Client: A tryptophan on one strand stands out at this site on a lectin from Nectriaceae. Here is the target: MHASTVFAAAIALAHAAIAAPATTPKEPREIIQTWPEPIEAQTPADGSIQKRFAGGWCGIHVHGHKKTDTSVRSGWIKILDASGYLVFENAEIWQDSGSIIIEAQAGGMPEKMYATIFPSGDPNKGSIAEFRYGEKAWRSGESHSEYLEGDLLICKVGYWNDGPGLVSGYKEIDLDCGFSC
And here is the starting minibinder, our first lead: QKKFFKKLSAKERRELRKEMNSLYKEYQKYRKLYREAKNNGTKDPEAKKQKKEIYKEMIKVFDKMQ

Predicted complex (target, then binder):
């Protein structure tokens, strides 16, 4: 008699374990990434002032909004070079359907960034955003941030949340990826 | 009121980015060794292992930036 009870509990734990990717350390719903202050131009040894794109480990932040009582959505990205300087930020784009597609090449970026923000992405399935930088392509998925063998990709994806709570039905989401640049 | 990301000073972010870029250099060192072996038709499991271990460390540093 008790074997079926134990079996049912094991099945419930197995179902919870199957949903365990949702319990991977996703960002708490209140995550806001503070972008660094720009690194001030440093005087080179020859006395000139130069500010150049710093290659290495770059960052991209994606911010998305939606209203749950309409289909209206918006999103933007910020791209930082390896020194933490903001090299690209788009104006927030509002639209009522489809994916938000952002193309960015600025601040001396050697390649163009293509960022796609999906309208109803599920952070537990890595479907919030998709990126292409040169020949590198990846999704914001937690368990597969290392899509390009030999190229370094790390993403942290938050959850849909109310943000500051100022507008009923308003949700926002944030994610960060680091990538080779 | 709780914030979504840990609010870092400019100094703290620069320090974490320095650490990240140091790890990135080590990662690229072993990535090169691994790619060179593949180009020569062989495998370098030690370089692959080291590359992966550094990647795990970079994830930990990235989490501190959050």
């Amino acid at each position: 008699m008790h074997a079926s009870t134990v079996f049912a509990a094991a099945i419930a734990l197995a179902h919870a374990a199957i949903a365990a990717p949702a319990t991977t350390p996703k960002e708490p719903r209140e995550i806001i990434q503070t972008w660094p202050e720009p690194i001030e131009a440093q005087t080179p040894a020859d006395g000139s002032i130069q500010k150049r794109f710093a290659g290495g480990w770059c960052g991209i932040h994606v911010h998305g909004h939606k209203k749950t009582d309409t289909s209206v959505r918006s999103g933007w990205i910020k791209i930082l070079d390896a020194s933490g300087y903001l090299v690209f930020e788009n104006a927030e784009i509002w639209q009522d359907s489809g994916s938000i597609i952002i193309e960015a090449q600025a601040g001396g970026m050697p390649e163009k960034m293509y960022a796609t923000i999906f309208p109803s992405g599920d952070p537990n399935k890595g479907s919030i955003a998709e990126f292409r930088y040169g020949e590198k392509a990846w999704r914001s998925g937690e368990s597969h941030s290392e899509y390009l063998e030999g190229d370094l990709l790390i993403c942290k994806v938050g959850y849909w949340n109310d943000g500051p709570g100022l507008v009923s039905g308003y949700k926002e989401i944030d994610l960060d990826c680091g990538f080779s640049c | 009121q709780k914030k979504f990301f840990k609010k870092l000073s400019a100094k703290e972010r620069r320090e974490l980015r320095k650490e990240m870029n140091s790890l990135y250099k080590e990662y690229q060192k072993y990535r090169k060794l691994y790619r060179e072996a593949k180009n020569n038709g062989t495998k370098d499991p030690e370089a692959k292992k080291q590359k992966k271990e550094i990647y795990k460390e970079m994830i930990k540093v990235f989490d501190k930036m959050q």

Consultant: Every structure and outcome we discuss is computed, and none is measured. The starting design has no reliable placement on the target.

Client: What does p.Arg31Leu, in the binder's first helix, do?

Consultant: It ranks about level, so the lead stays. Neither version docks convincingly, leaving no contacts to compare.

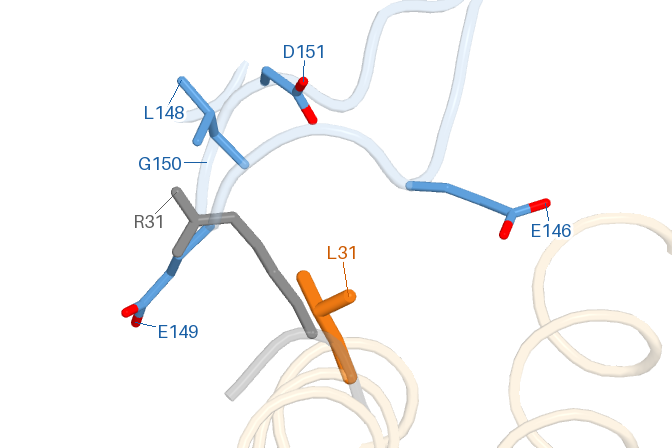
p.Arg31Leu near target Gly150 and Asp151, with the old side chain gray, the new one orange and target residues blue. The close-ups each come from a single predicted structure, whose polar contacts are dashed; a bond that most other predictions lack is treated as absent in the text.

Client: And p.Ile59Val with p.Phe62Leu, in the second helix?

Consultant: The pair ranks lower and is dropped. Both side chains shrink, but with the placement still uncertain, contacts cannot explain the result.

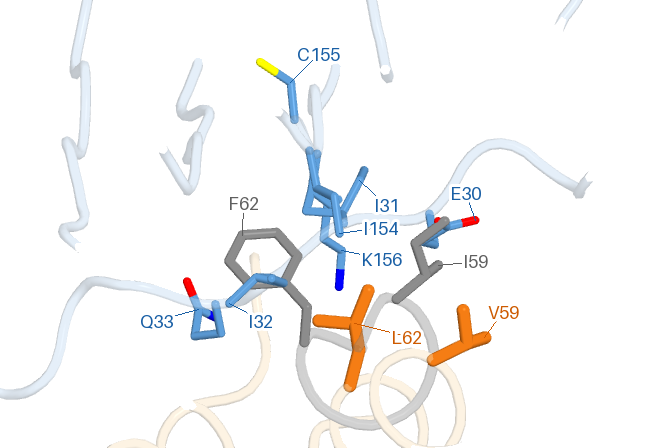
p.Ile59Val and p.Phe62Leu with target Ile154, Cys155 and Lys156.

Client: What about p.Tyr24Asn with p.Tyr55Phe?

Consultant: This ranks far higher and becomes the current lead. A well-defined pose appears. Binder Asn24 hydrogen-bonds to the backbone of target Gly56 and rests against Trp57, while binder Phe55 meets target His144, Leu152 and Ile154. A short amide plausibly suits the exposed backbone, and a ring without a hydroxyl the greasy patch, but neither mutation can take the credit alone.

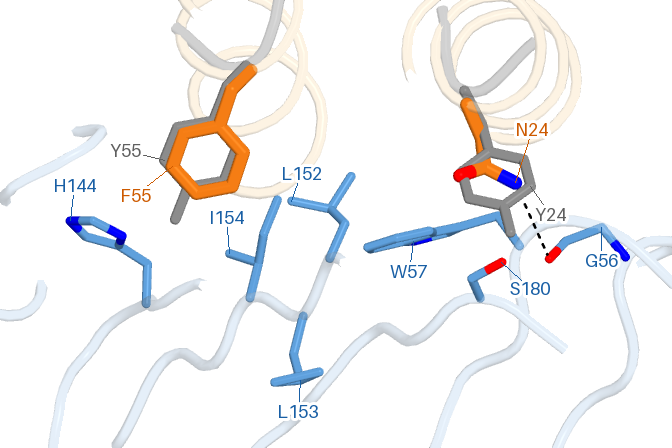
p.Tyr24Asn and p.Tyr55Phe with target Gly56, Trp57, Leu152 and Ile154, the old binder overlaid on the new pose.

Client: How do p.Phe5Leu and p.Phe62Arg fare?

Consultant: They are strongly disfavored by the calculation and discarded. In the lead, binder Phe5 touches target His61, and binder Phe62 covers target Ile154, Cys155, Lys156, Asp176 and Cys177. Now the pose becomes unreliable. A charge on that partly nonpolar surface may be costly, though losing the other ring could matter too.

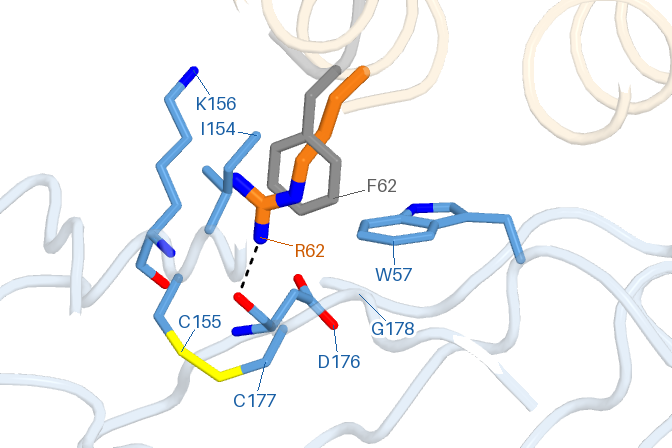
p.Phe62Arg with target Ile154, Cys155, Lys156 and Cys177.

Client: Does p.Arg17Lys, in the first helix, change anything?

Consultant: It is predicted to bind worse, so arginine stays. Binder Arg17 lies along target Ala82, Ser83 and Gly84. Lysine keeps Ala82 and hydrogen-bonds to the backbone of target Trp57 and Asp81, but the binder moves and its Phe62 leaves target Asp176. The new bonds apparently do not repay the lost packing.

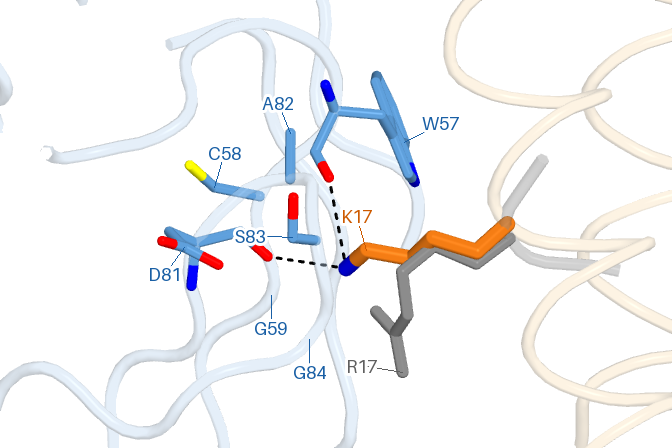
p.Arg17Lys with target Trp57, Asp81, Ala82, Ser83 and Gly84.

Client: And p.Gln66His, at the binder's C-terminus?

Consultant: The calculation strongly favors it, making this the current lead. Glutamine simply leaned on target Lys156 and Asp176. In an adjusted pose, histidine touches and hydrogen-bonds to Asp176, while its backbone bonds to Lys156. A ring that can donate a hydrogen bond suits a carboxylate, and probably anchors this end.

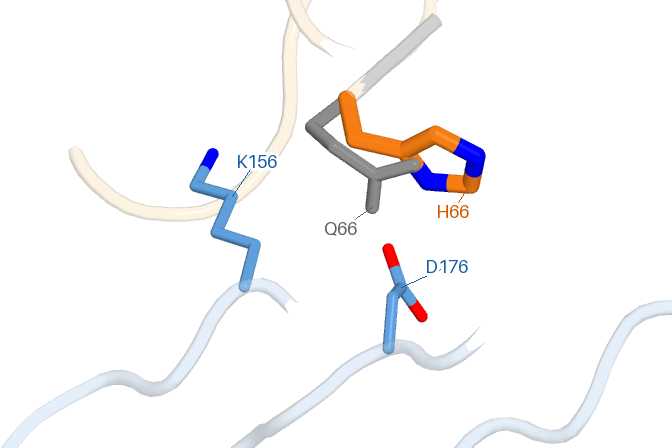
p.Gln66His with target Lys156 and Asp176.

Client: What happens with p.Phe55Leu and p.Phe62Gln?

Consultant: Together they rank lower and are set aside. Binder Leu55 keeps target His144 and Leu152 but loses Ile154. Binder Gln62 holds only Ile154, giving up target Cys155, Lys156 and Cys177. Reduced coverage is the likely cost, though the two effects cannot be separated.

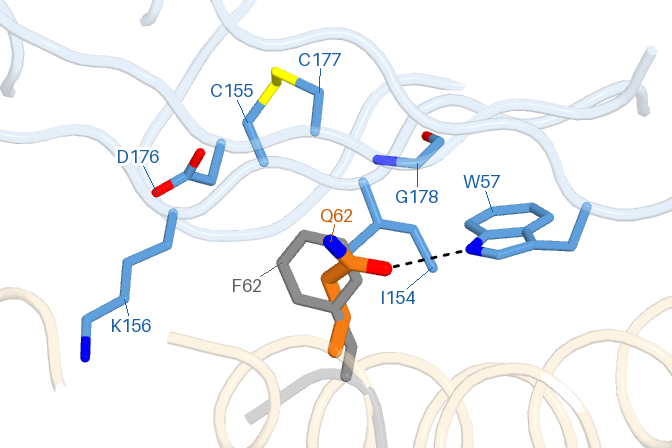
p.Phe62Gln with target Ile154, Cys155, Lys156 and Cys177.

Client: What of p.Tyr34Phe, in the first helix?

Consultant: The ranking hardly moves, and tyrosine stays. Neither ring makes lasting contact with the target. As the pose changes, binder Tyr27 gains target Glu146, and binder Arg31 loses its salt bridge to target Asp151.

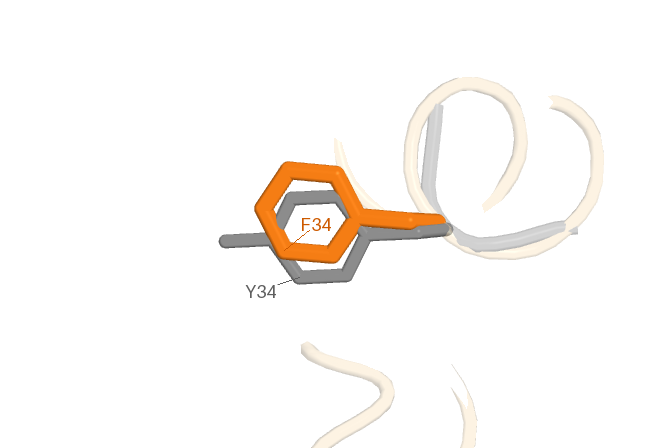
p.Tyr34Phe, with no target residue near enough to draw.

Client: Suppose we combine p.Lys2Pro, p.Arg31Ile, p.Phe55Tyr and p.Phe62Asn?

Consultant: That comes out about even, so the lead holds. Binder position 2 loses a marginal brush with target Glu30. Binder Ile31 keeps target Gly150 but lacks arginine's salt bridge and backbone bonds, and binder Asn62 touches only target Ile154. Meanwhile, binder Tyr55 adds target Ser145, and binder Phe5 and Met58 gain target Asp176 and Ile154, respectively. Gains may offset losses, so phenylalanine is not indispensable at 55 or 62.

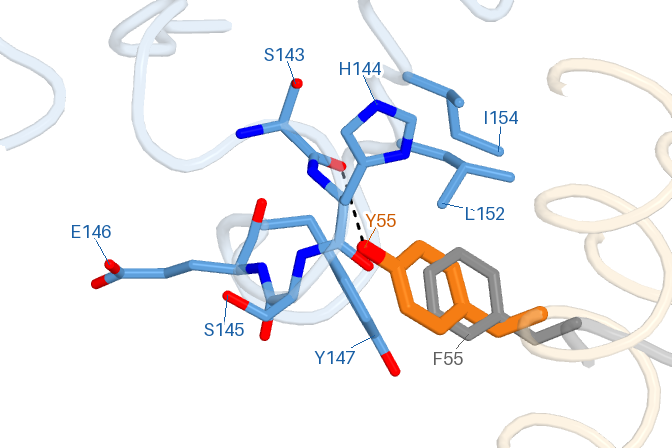
p.Phe55Tyr with target His144, Ser145, Leu152 and Ile154.

Client: How about p.Phe4Lys with p.Asn21Ile?

Consultant: Predicted binding is much worse, and neither is kept. Binder Phe4, in the N-terminal loop, nestles among target His61, Lys156, Gly158, Asp174, Leu175 and Asp176; lysine finds no stable contact. Binder Asn21 hydrogen-bonds to the backbone of target Trp57 and Ala82, which isoleucine's side chain cannot do, and it merely touches Ala82. Either loss could explain the drop.

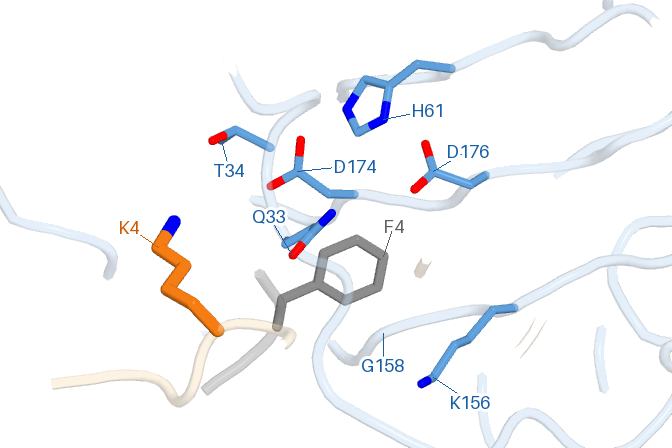
p.Phe4Lys with target His61, Lys156, Gly158, Asp174 and Asp176.

Client: And p.Phe62Tyr alone?

Consultant: It ranks lower, so phenylalanine remains. Tyrosine keeps target Ile154 and Cys155 and hydrogen-bonds to Asp176, including its backbone, but loses Lys156 and Cys177. Satisfying the hydroxyl may pull the ring from a better seat.

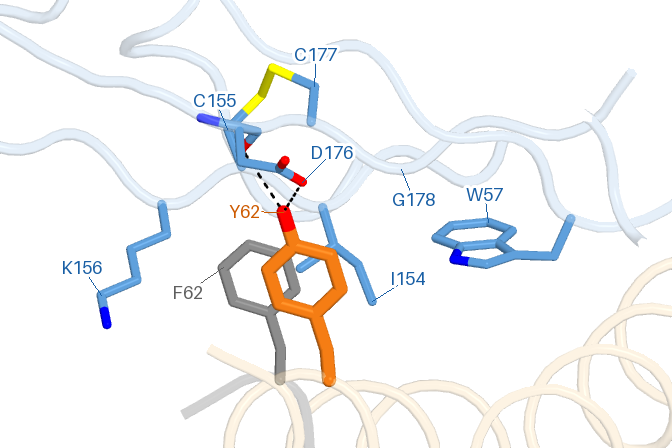
p.Phe62Tyr with target Ile154, Cys155, Asp176 and Cys177.

Client: Where do p.Asn24Lys and p.Phe55Ile land?

Consultant: They rank far lower and are not carried forward. Binder Lys24 still touches target Gly56 and Trp57, but trades the Gly56 backbone bond for one to Ser180. Binder Ile55 retains only target Leu152, and binder Arg31 loses its salt bridge. Both mutated positions may fit less well, in unknown proportions.

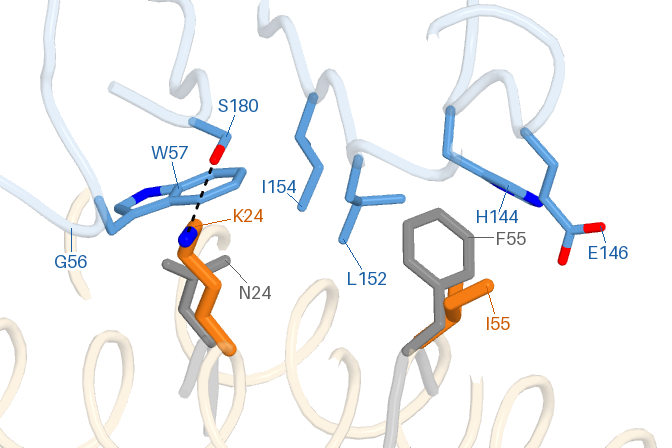
p.Asn24Lys and p.Phe55Ile with target Gly56, Trp57, Leu152 and Ser180.

Client: What about p.Arg14Met with p.Met20Leu?

Consultant: The ranking is essentially unchanged, as is the lead. Binder position 14 has no persistent contact either way, and binder Leu20 rests on target Trp57 as methionine did. Either nonpolar chain seems to suit the indole.

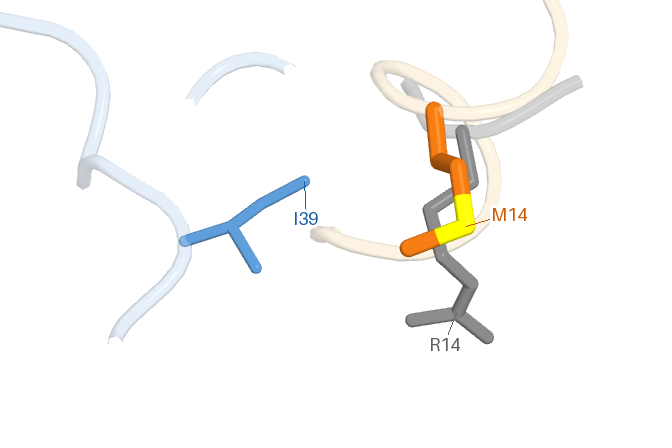
p.Arg14Met with target Ile39.

Client: How does p.Arg17Phe do?

Consultant: The calculation heavily disfavors it, so arginine is retained. The ring keeps target Gly84 and reaches Trp35, Pro36 and Ala82, but leaves Ser83. The binder shifts, breaking its Asn24 bond to target Gly56, its Arg31 bridge to Asp151 and its His66 bond to Lys156. Local packing seems to come at the expense of distant anchors.

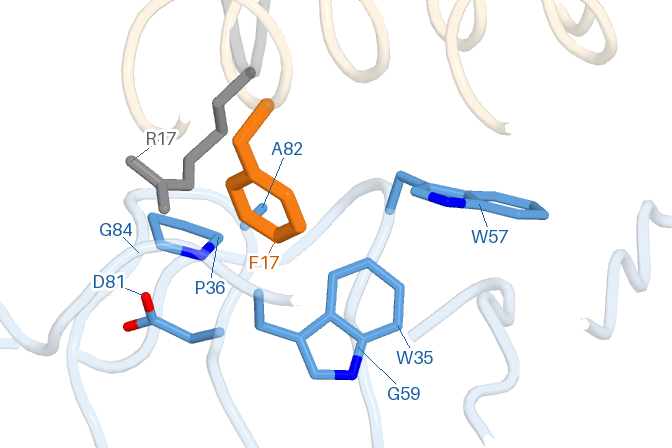
p.Arg17Phe with target Trp35, Pro36, Ala82 and Gly84.

Client: And a round with p.Arg31Leu, p.Lys51Met, p.Lys56Asp and p.Lys64Leu?

Consultant: It is predicted to bind better and becomes the current lead. Binder Leu31 stays against target Gly150 and Asp151 without arginine's polar bonds. Binder Met51 gives up a salt bridge to target Glu146 and only grazes Glu149 and Gly150. Binder positions 56 and 64 have no lasting contact before or after. In the shifted pose, binder Arg35 pairs with target Asp151, while binder Lys48 pairs with target Glu149 and binder Tyr34 leans on it. This new grip on the acidic loop may explain the gain, but no single mutation is isolated.

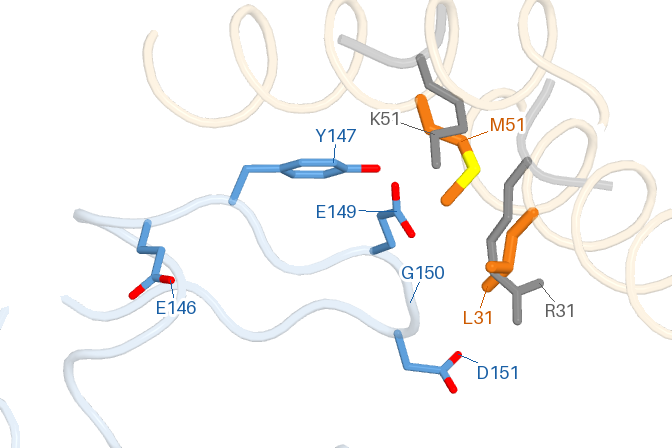
p.Arg31Leu and p.Lys51Met with target Glu146, Glu149, Gly150 and Asp151.

Client: Which design is best overall?

Consultant: That last one, which ranks far higher than the start and has a confidently predicted interface. It carries p.Tyr24Asn, p.Arg31Leu, p.Lys51Met, p.Tyr55Phe, p.Lys56Asp, p.Lys64Leu and p.Gln66His.
Its sequence is: QKKFFKKLSAKERRELRKEMNSLNKEYQKYLKLYREAKNNGTKDPEAKKQMKEIFDEMIKVFDLMH

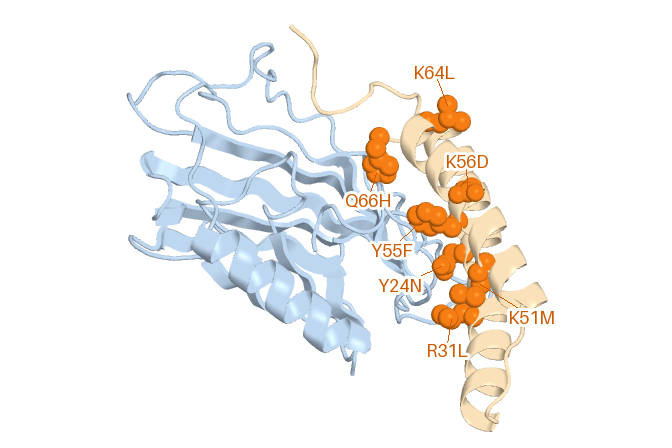
The final complex, with the target pale blue, the binder pale orange and side chains that differ from the start as orange spheres.

Client: So what does this target want from a binder?

Consultant: The predictions favor aromatic rings on its strands: binder Phe4 by target His61 and Leu175, Phe55 over Leu152 and Ile154, and Phe62 across Ile154 to Lys156 and Cys177. Around target Trp57, they favor a nonpolar binder residue at 20 and short amides at 21 and 24 that bond to the target backbone. Binder Arg17 suits target Ser83 and Gly84, and binder His66 suits target Asp176. The loop bearing target Glu149 and Asp151 takes positive partners, here binder Lys48 and Arg35, while binder position 31 can be nonpolar.

They argue against lysine or phenylalanine at binder position 17 and tyrosine at 62. With less certainty, since these came in combinations, they also disfavor positive charges at 4, 24 or 62, isoleucine at 21, and aliphatic replacements at 55.